The surface this nanobody covered was formed by a helix and the strand beside it on CbiX, a bacterial cobalamin biosynthesis protein. The helix offered a mix of greasy and charged side chains, and the strand offered backbone groups for hydrogen bonding.

The target sequence: MNQSAPGKAILLVDHGSVKAEANELLEEIARLVSGIAPGYHVEAAHMELAPPDIAAGVAACVRAGATDITVMPYMLAPGRHSTGDIPRMALQAAEQHDGVLLKVSAPLGADSRLAEVILRRVEEAGENRG

The starting nanobody: QVQLVESGGGSVQAGGSLRLSCAASGSISSFGVIGWYRQAPGKQRELVAAIISGGRTIYADFVKGRFTISRDNAKNTVYLQMNSLKPEDTAVYYCKAGEKVPGATVGPNRYWGQGTQVTVSS

Here is the predicted structure of the unmutated complex.
């Protein structure tokens, strides 16, 4: 990295899918997040079923120069994955990278912006009435 | 300088138990994470169990309730009680500690013990 970057990254993590379309959606979300987060390098990874896994995602963040990584569970609500599995997998992944601070955030939860997305989808369905 | 010294390893028959200890040279309450990793021959080092800030415990899936991590702040010691041991638990077990950083699961500075051998015979 040429700029004096803060060394911050976001690693979005979903469950993963055997269907490429579902995994590609997380990559699209990562691009959207990158567009509004100029201080962060953004990566996507999957708990299982598809590459990259969490370990590979953390490694990609480190290769991009990150020393401060926040793992964000791309899931609606807290559950076994976001409170147990992902922290465990993140600790394991961080083992390979001395000098890296790693945090696990809350999942999406409730937010007025998610309510706006819902309304947009409802409106889109009405636009296709025929 | 943080020093971590493991003890309690040894040989045991399948189904047996061992208790590992990790004594720290400083206060263990000053770590954001402290716990146990293991490495079997030809395999990558893997997390076994950890205590993170706030006292929450994390266990690897292969533990399946057989191991319990605990700590004694007064003795600056972390324990791993290993029950129902299987031959596949044979490995060198390492104590690892990470710097406390507010809000972090693991901070950037990390310290390792030298390891203690656990051997489980069938």
């Amino acid at each position: 990295m040429n700029q004096s970057a803060p060394g911050k990254a976001i690693l979005l993590v979903d469950h993963g899918s055997v269907k490429a379309e579902a995994n590609e959606l997380l990559e699209e979300i990562a691009r959207l997040v990158s567009g509004i987060a100029p201080g962060y390098h953004v990566e996507a990874a999957h708990m299982e079923l598809a590459p990259p896994d969490i370990a590979a995602g953390v490694a990609a963040c480190v290769r991009a120069g990150a020393t401060d990584i926040t793992v964000m569970p791309y899931m609606l609500a807290p559950g076994r994955h976001s409170t147990g599995d992902i922290p465990r997998m993140a600790l394991q992944a961080a083992e390979q990278h001395d000098g890296v601070l790693l945090k696990v955030s809350a999942p999406l939860g409730a937010d007025s912006r998610l309510a706006e997305v819902i309304l947009r989808r409802v409106e889109e369905a009405g636009e296709n009435r025929g | 300088q943080v020093q971590l010294v493991e003890s309690g390893g040894g040989s045991v028959q399948a189904g047996g138990s061992l208790r590992l200890s990790c004594a720290a040279s400083g206060s263990i309450s000053s770590f954001g994470v402290i716990g146990w990793y293991r490495q079997a021959p030809g395999k990558q080092r893997e997390l076994v169990a950890a205590i993170i800030s706030g006292g929450r415990t994390i266990y690897a899936d292969f533990v399946k309730g057989r191991f319990t991590i605990s700590r004694d702040n007064a003795k600056n010691t972390v324990y791993l009680q290993m029950n129902s041991l299987k031959p596949e638990d044979t490995a060198v077990y390492y104590c690892k500690a990470g710097e406390k950083v507010p809000g972090a699961t693991v901070g950037p500075n990390r310290y390792w013990g030298q390891g203690t051998q656990v051997t489980v015979s069938s």

Residues are numbered sequentially along each chain, not by an antibody scheme. All structures and effects on binding here came from prediction, so they are informed guesses rather than measurements.

At the start, the binder's CDR3 paired with the target's strand at Leu102, while its CDR2 and framework lay against the helix. Each mutant was built on the current lead, initially this design, and compared with it.

The first mutant was G103Y/R110I, in CDR3. The binder's Gly103 had grazed the target's Lys103, and its Arg110 had hydrogen-bonded to the target backbone at Ala94, His97 and Val100. What followed for predicted binding was a large impairment. No reliable pose emerged. Isoleucine cannot make those side-chain hydrogen bonds, though the tyrosine may also have contributed.

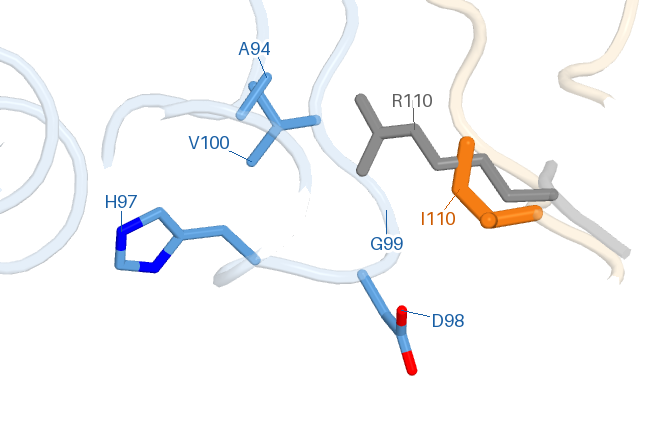
R110I near the target's Ala94, His97 and Val100, with the old side chain gray, the new one orange and target residues blue. The close-ups each come from a single predicted structure, whose polar contacts are dashed; the text goes by what most predictions agree on, which may be fewer bonds.

I58V shortened a CDR2 residue that had rested against the target's Pro87 and Arg88. The mutant roughly matched the current lead in predicted binding and was not kept. Valine only brushed the target's Leu91, suggesting that the isoleucine's contacts were dispensable in this pose.

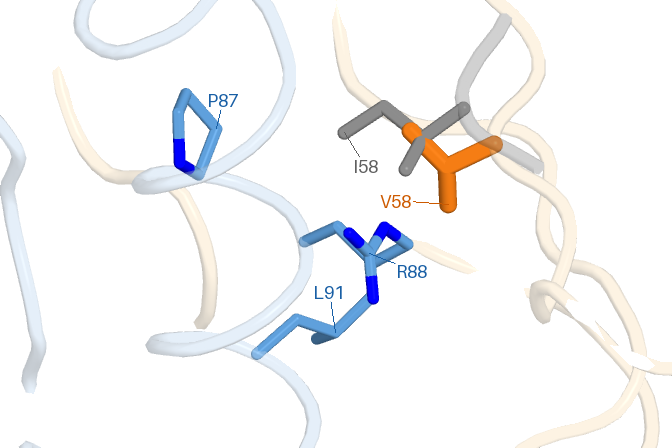
I58V with the target's Pro87, Arg88 and Leu91.

Y59N/G107N replaced a CDR2 tyrosine that had skimmed the target's Arg88 and a CDR3 glycine at the edge of the target's Val100 and Leu101. Predicted engagement with the target faded. The complex could not be modelled with confidence, leaving no contacts to show which asparagine was responsible.

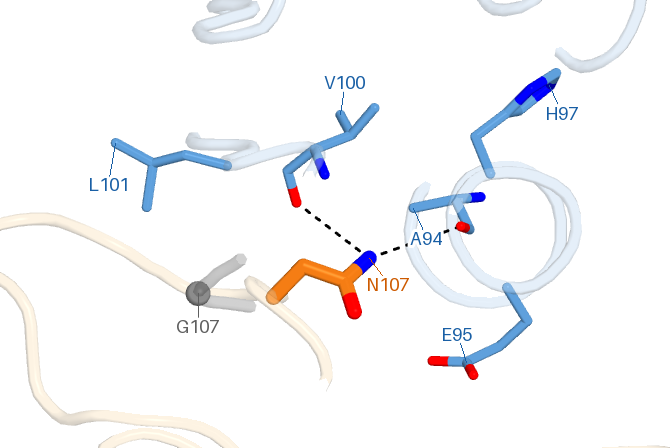
G107N beside the target's Ala94, Glu95, Val100 and Leu101.

T105I changed a CDR3 threonine that had touched the target's Leu91 and Leu102 and shared a backbone hydrogen bond with the latter. It seemed to leave predicted affinity higher, and this mutant became the current lead. Isoleucine kept those contacts and also reached the target's Val104. Both residues are beta-branched and suit a strand, but trading a hydroxyl for hydrocarbon probably fitted these greasy neighbors better.

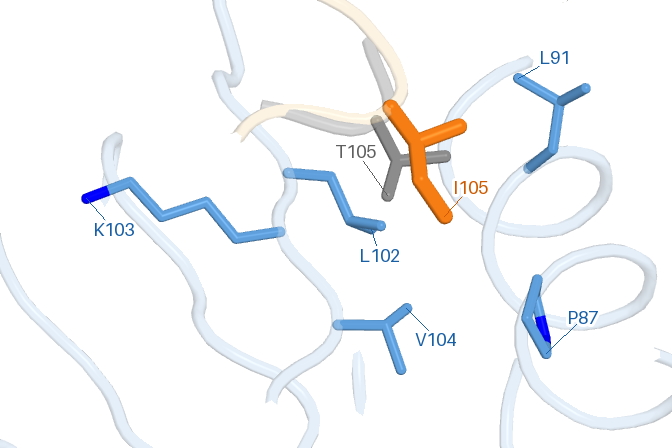
T105I among the target's Leu91, Leu102 and Val104.

E99D/A104F altered two CDR3 residues: Glu99, which had no steady target contact, and Ala104, which had leaned on the target's Leu101. The predicted result was impaired binding. Asp99 stayed clear of the target, while the phenylalanine spread across the target's Asp68, Leu101, Leu102 and Lys103. The binder's Ile105 lost touch with the target's Leu91 and Val104, so the ring may have gained its contacts at a neighbor's expense.

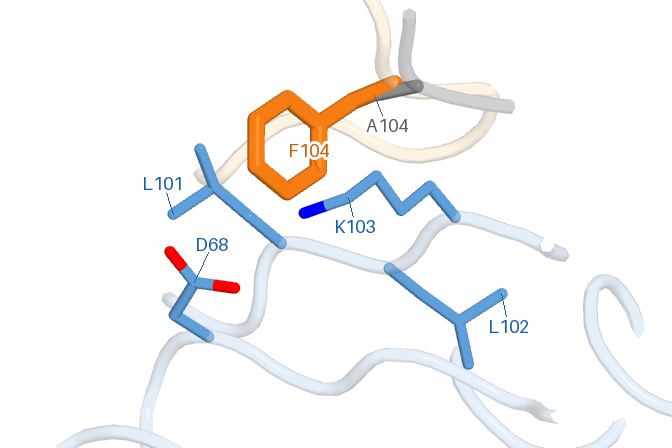
A104F with the target's Asp68, Leu101, Leu102 and Lys103.

V101I/G107A added a carbon at each of two CDR3 positions. The valine had lain against the target's Leu101, and the glycine had grazed Val100 and Leu101. This mutant was predicted to outbind the current lead and replaced it. The new side chains made much the same contacts, but the binder's Val106 settled against the target's Ala94 and Leu102, and its Tyr37 gained a hydrogen bond to the target's Glu95. The benefit probably lay in how the loop sat.

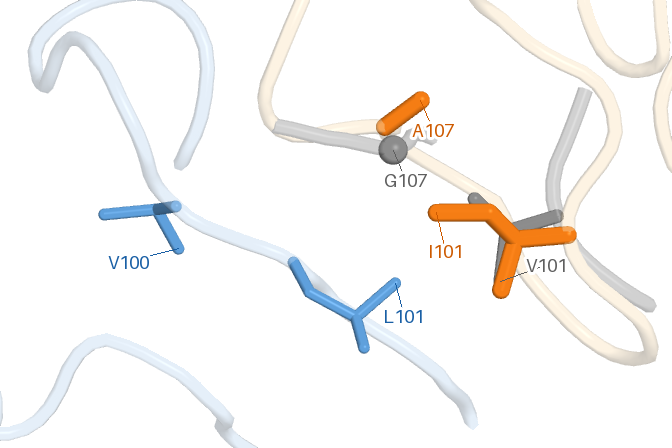
V101I and G107A beside the target's Val100 and Leu101.

A107G put glycine back where the binder's alanine had lightly touched the target's Val100. Modelled engagement weakened, so alanine stayed. Glycine again brushed the target's Val100 and Leu101, but the contacts just gained by the binder's Val106 and Tyr37 disappeared. This single mutation showed that Ala107 mattered, perhaps because alanine restricts a backbone that glycine leaves flexible.

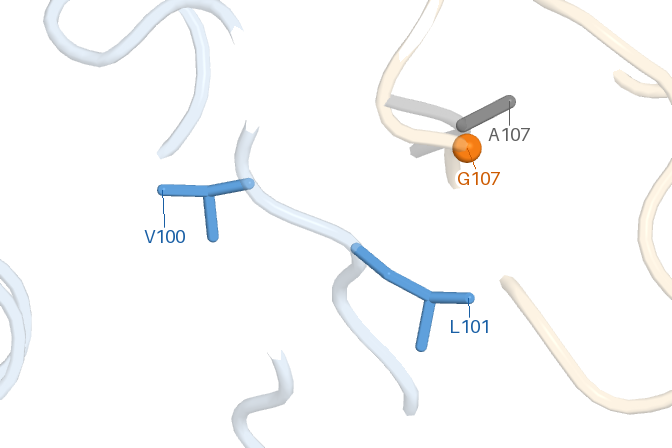
A107G near the target's Val100 and Leu101.

I58V/A107G combined that reversal with shortening the CDR2 isoleucine, which still lay on the target's Pro87 and Arg88. Predicted affinity came out lower. Valine kept only the Arg88 contact, and the binder's Val106 again left the target's Ala94 and Leu102. Losing the alanine was a plausible explanation on its own.

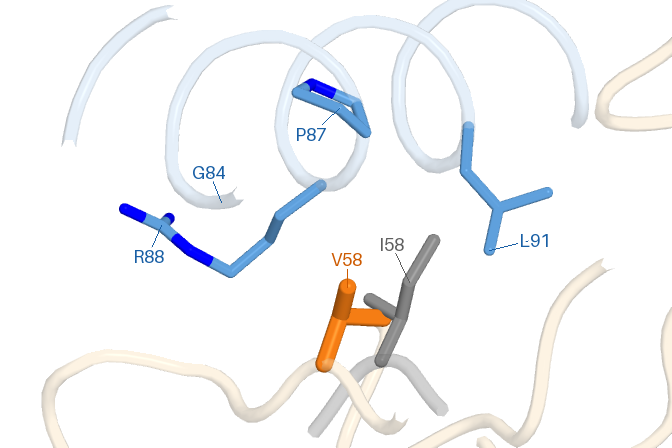
I58V with the target's Gly84, Pro87 and Arg88.

In I58V/I101V/N109F, the binder's Ile58 had touched the target's Pro87 and Arg88, its Ile101 had touched the target's Leu101, and its Asn109 had no steady partner. What followed was enhanced predicted binding, making this the current lead.

The pose shifted. The binder's Phe109 met the target's Leu91, its Val58 moved to Gly84, and its Val101 only skimmed Lys103. CDR3 now paired with the target's strand at Val104 and Ala106, and the binder's Arg45 gained a salt bridge to the target's Glu95. An aromatic ring covering an exposed leucine is an appealing explanation, but no mutant tested N109F alone.

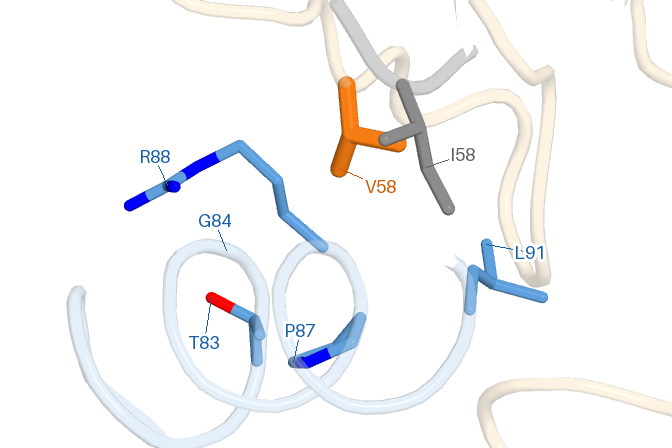
I58V near the target's Gly84, Pro87 and Arg88.

A104P/I105P/R110K came next. In the new pose, the binder's Ala104 had grazed the target's Val104 and Ser105, and its Arg110 had grazed Leu101. Its Ile105 had made a backbone hydrogen bond with the target's Val104 and touched Ser105 and Ala106. The mutant fell far short of the current lead in predicted binding. It had no dependable pose. Proline lacks a backbone NH and constrains the chain, so two in a row plausibly disrupted strand pairing.

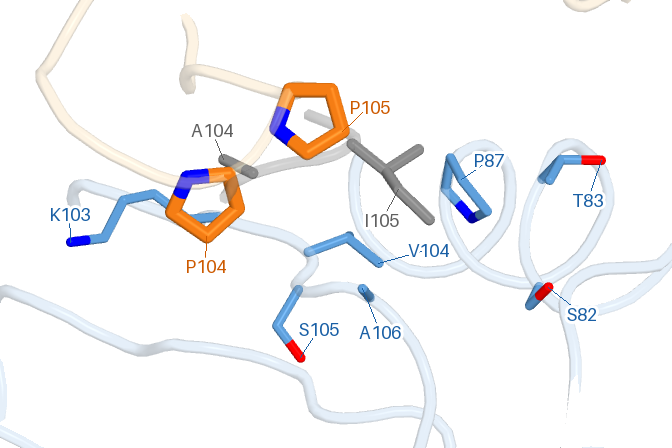
I105P and A104P along the target's Lys103, Val104, Ser105 and Ala106.

I105R changed only that strand-pairing isoleucine, which lay against the target's Ser105 and Ala106. Engagement was predicted to fade. Arginine kept the backbone bond to the target's Val104 and the Ala106 contact but lost Ser105, and the binder's Gly103 lost its backbone bond to Ala106. A long, charged side chain apparently supported the pairing less well than a compact, branched one.

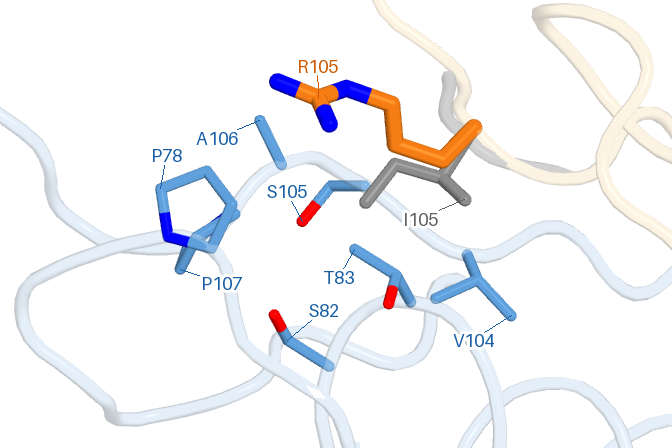
I105R with the target's Val104, Ser105 and Ala106.

A104S/I105L/P108M replaced the same alanine and isoleucine along the target's strand, plus a CDR3 proline that had rested on the target's Leu101. It seemed to leave predicted affinity much lower. Yet every new side chain found partners on the target: serine at Lys103 and Val104, leucine at Pro87 and Val104, and methionine from Gly99 to Leu101. However, the binder's Gly103 and Val106 lost their backbone bonds to the strand, which probably outweighed those gains.

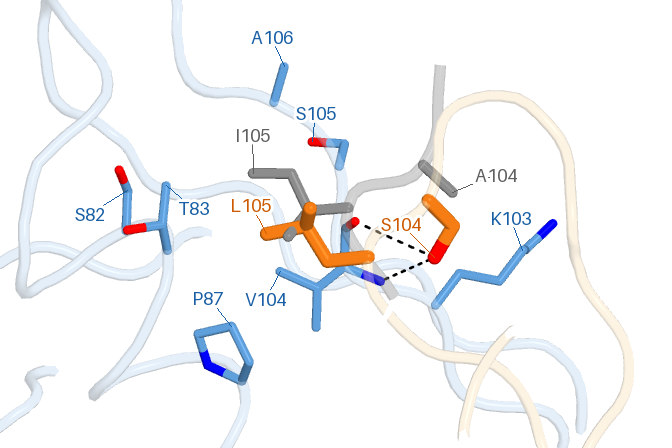
I105L and A104S near the target's Pro87, Lys103 and Val104.

I52L swapped a CDR2 isoleucine that had touched the target's Pro87 for its isomer. There was essentially no net effect on predicted binding, and the current lead stood. Leucine held the same contact, suggesting that either medium-sized hydrophobic residue could cover the proline ring.

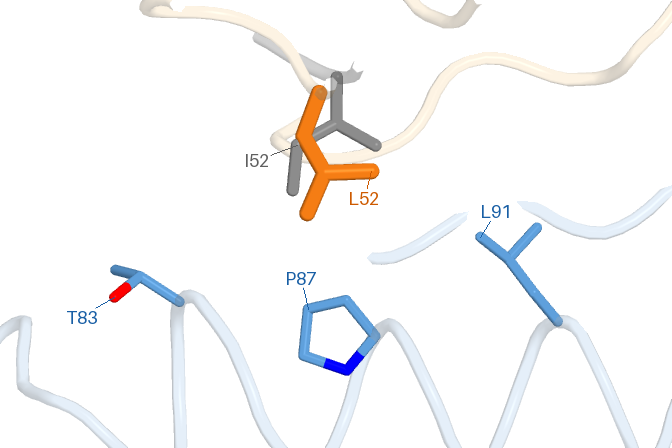
I52L with the target's Thr83, Pro87 and Leu91.

I52W/Y59F/G103Y put a larger residue at that Pro87 contact. It also changed the binder's Tyr59, which had skimmed the target's Arg88, and its Gly103, which had bonded to the backbone of the target's Ala106. The mutant underperformed the current lead in the predictions. Tryptophan and phenylalanine kept their predecessors' contacts, but Tyr103 lost the backbone bond, and the binder's Val106 left the target's Pro87 and Leu91. Added bulk may have unseated CDR3, though no single mutation could be blamed.

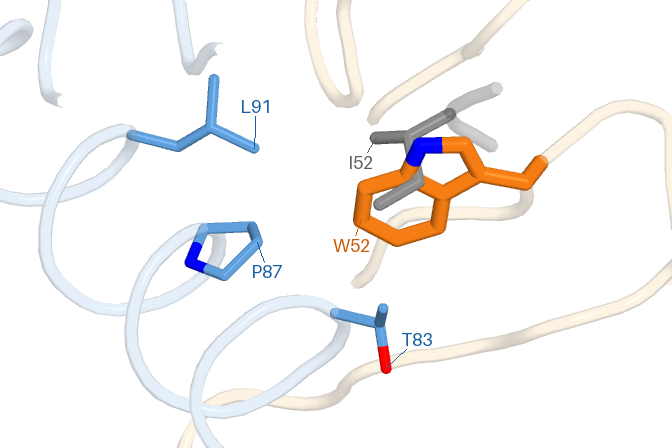
I52W with the target's Thr83, Pro87 and Leu91.

E99D, now alone, shortened the CDR3 glutamate that had no steady target contact. Predicted engagement remained about level, and the mutation was not kept. Aspartate found no partner either. The binder's Tyr37 lost a hydrogen bond to the backbone of the target's Leu91, so that bond appeared inessential.

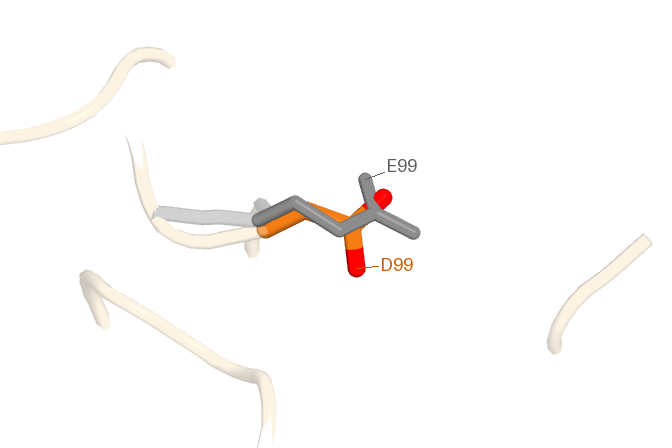
E99D, with no target residue close enough to be drawn.

R56Y/P108G replaced a CDR2 arginine lying against the target's Thr83 and the CDR3 proline on the target's Leu101. Affinity was predicted to end up lower. Tyrosine still touched Thr83, while glycine traded the Leu101 contact for a backbone bond to the target's Leu102. The binder's Arg45 also lost its backbone bond to the target's Gln96. Giving up proline's rigidity and hydrophobic surface may have cost more than the new bond returned.

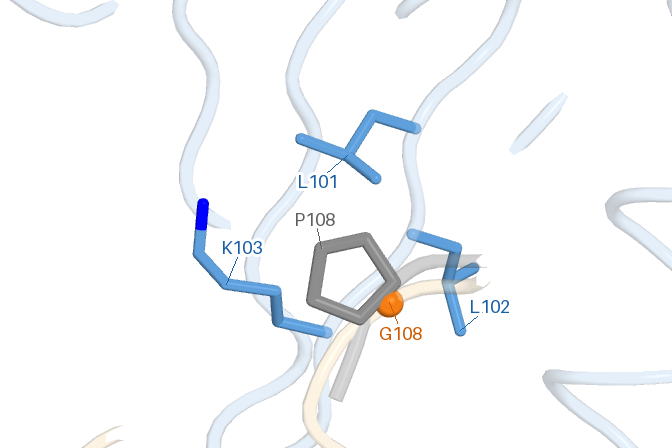
P108G beside the target's Leu101, Leu102 and Lys103.

A104F/I105T/P108G changed the binder's alanine near the target's Val104, its isoleucine against Ser105 and Ala106, and its proline on Leu101. What followed for predicted binding was severe impairment. On the target, phenylalanine reached Lys103 and Ser105, threonine kept the Val104 backbone bond but left Ser105 and Ala106, and glycine again bonded to Leu102. Each mutation echoed a residue from an earlier, weaker design, so their costs may have accumulated.

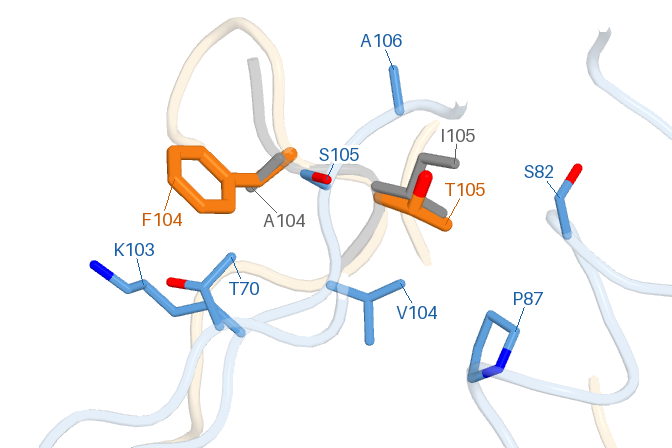
I105T and A104F along the target's Lys103, Val104 and Ser105.

R56Y/I105P/R110S altered the binder's arginine on the target's Thr83, its isoleucine paired with Val104, and its arginine grazing Leu101. The mutant was predicted to underperform the current lead by a wide margin. Tyrosine kept the Thr83 contact, and serine had no steady partner. Proline still touched the target's Ser105 and Ala106 but lost the backbone bond to Val104, again pointing to strand pairing as the likely casualty.

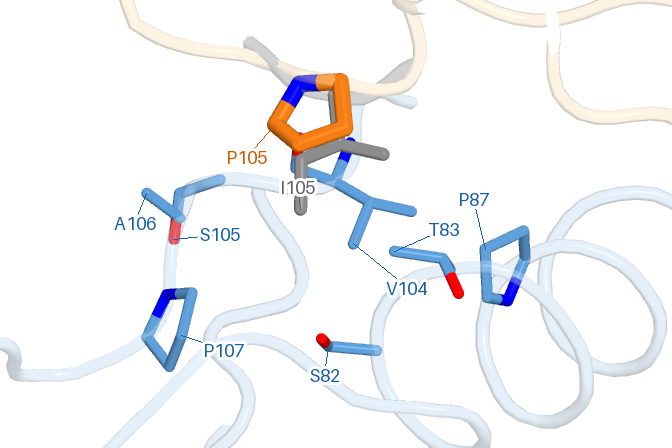
I105P with the target's Val104, Ser105 and Ala106.

The best design overall was therefore the I58V/I101V/N109F mutant, which differed from the start by I58V/T105I/G107A/N109F. It had a confidently modelled interface and was predicted to bind far better than the starting nanobody.

Its sequence: QVQLVESGGGSVQAGGSLRLSCAASGSISSFGVIGWYRQAPGKQRELVAAIISGGRTVYADFVKGRFTISRDNAKNTVYLQMNSLKPEDTAVYYCKAGEKVPGAIVAPFRYWGQGTQVTVSS

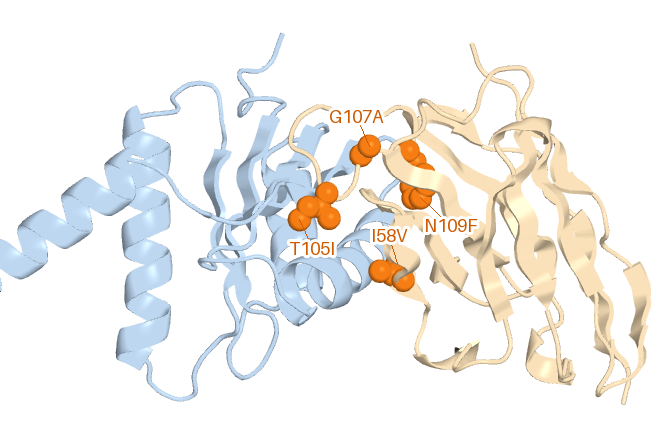
The final complex, with the target pale blue, the binder pale orange and side chains that differ from the start as orange spheres.

For this target, the predictions favored a CDR3 that paired backbone to backbone with the target's Val104 and Ala106, using the binder's Gly103, Ile105 and Val106. Isoleucine was the preferred side chain at binder position 105, and alanine beat glycine at 107 before the pose shifted.

They also favored hydrophobic cover for the target's Pro87, Leu91 and Leu101, supplied by the binder's Val106, Phe109, Pro108 and either isoleucine or leucine at 52. The target's Glu95 was met by positive charge from the binder's Arg45 and Lys96, although neither was tested by mutation.

The predictions argued against arginine at binder position 105 and, from combined mutations only, against proline at 104 or 105, aromatic bulk at 103 or 104, and replacing Pro108. Extra side-chain contacts did not appear to make up for disturbing the strand pairing.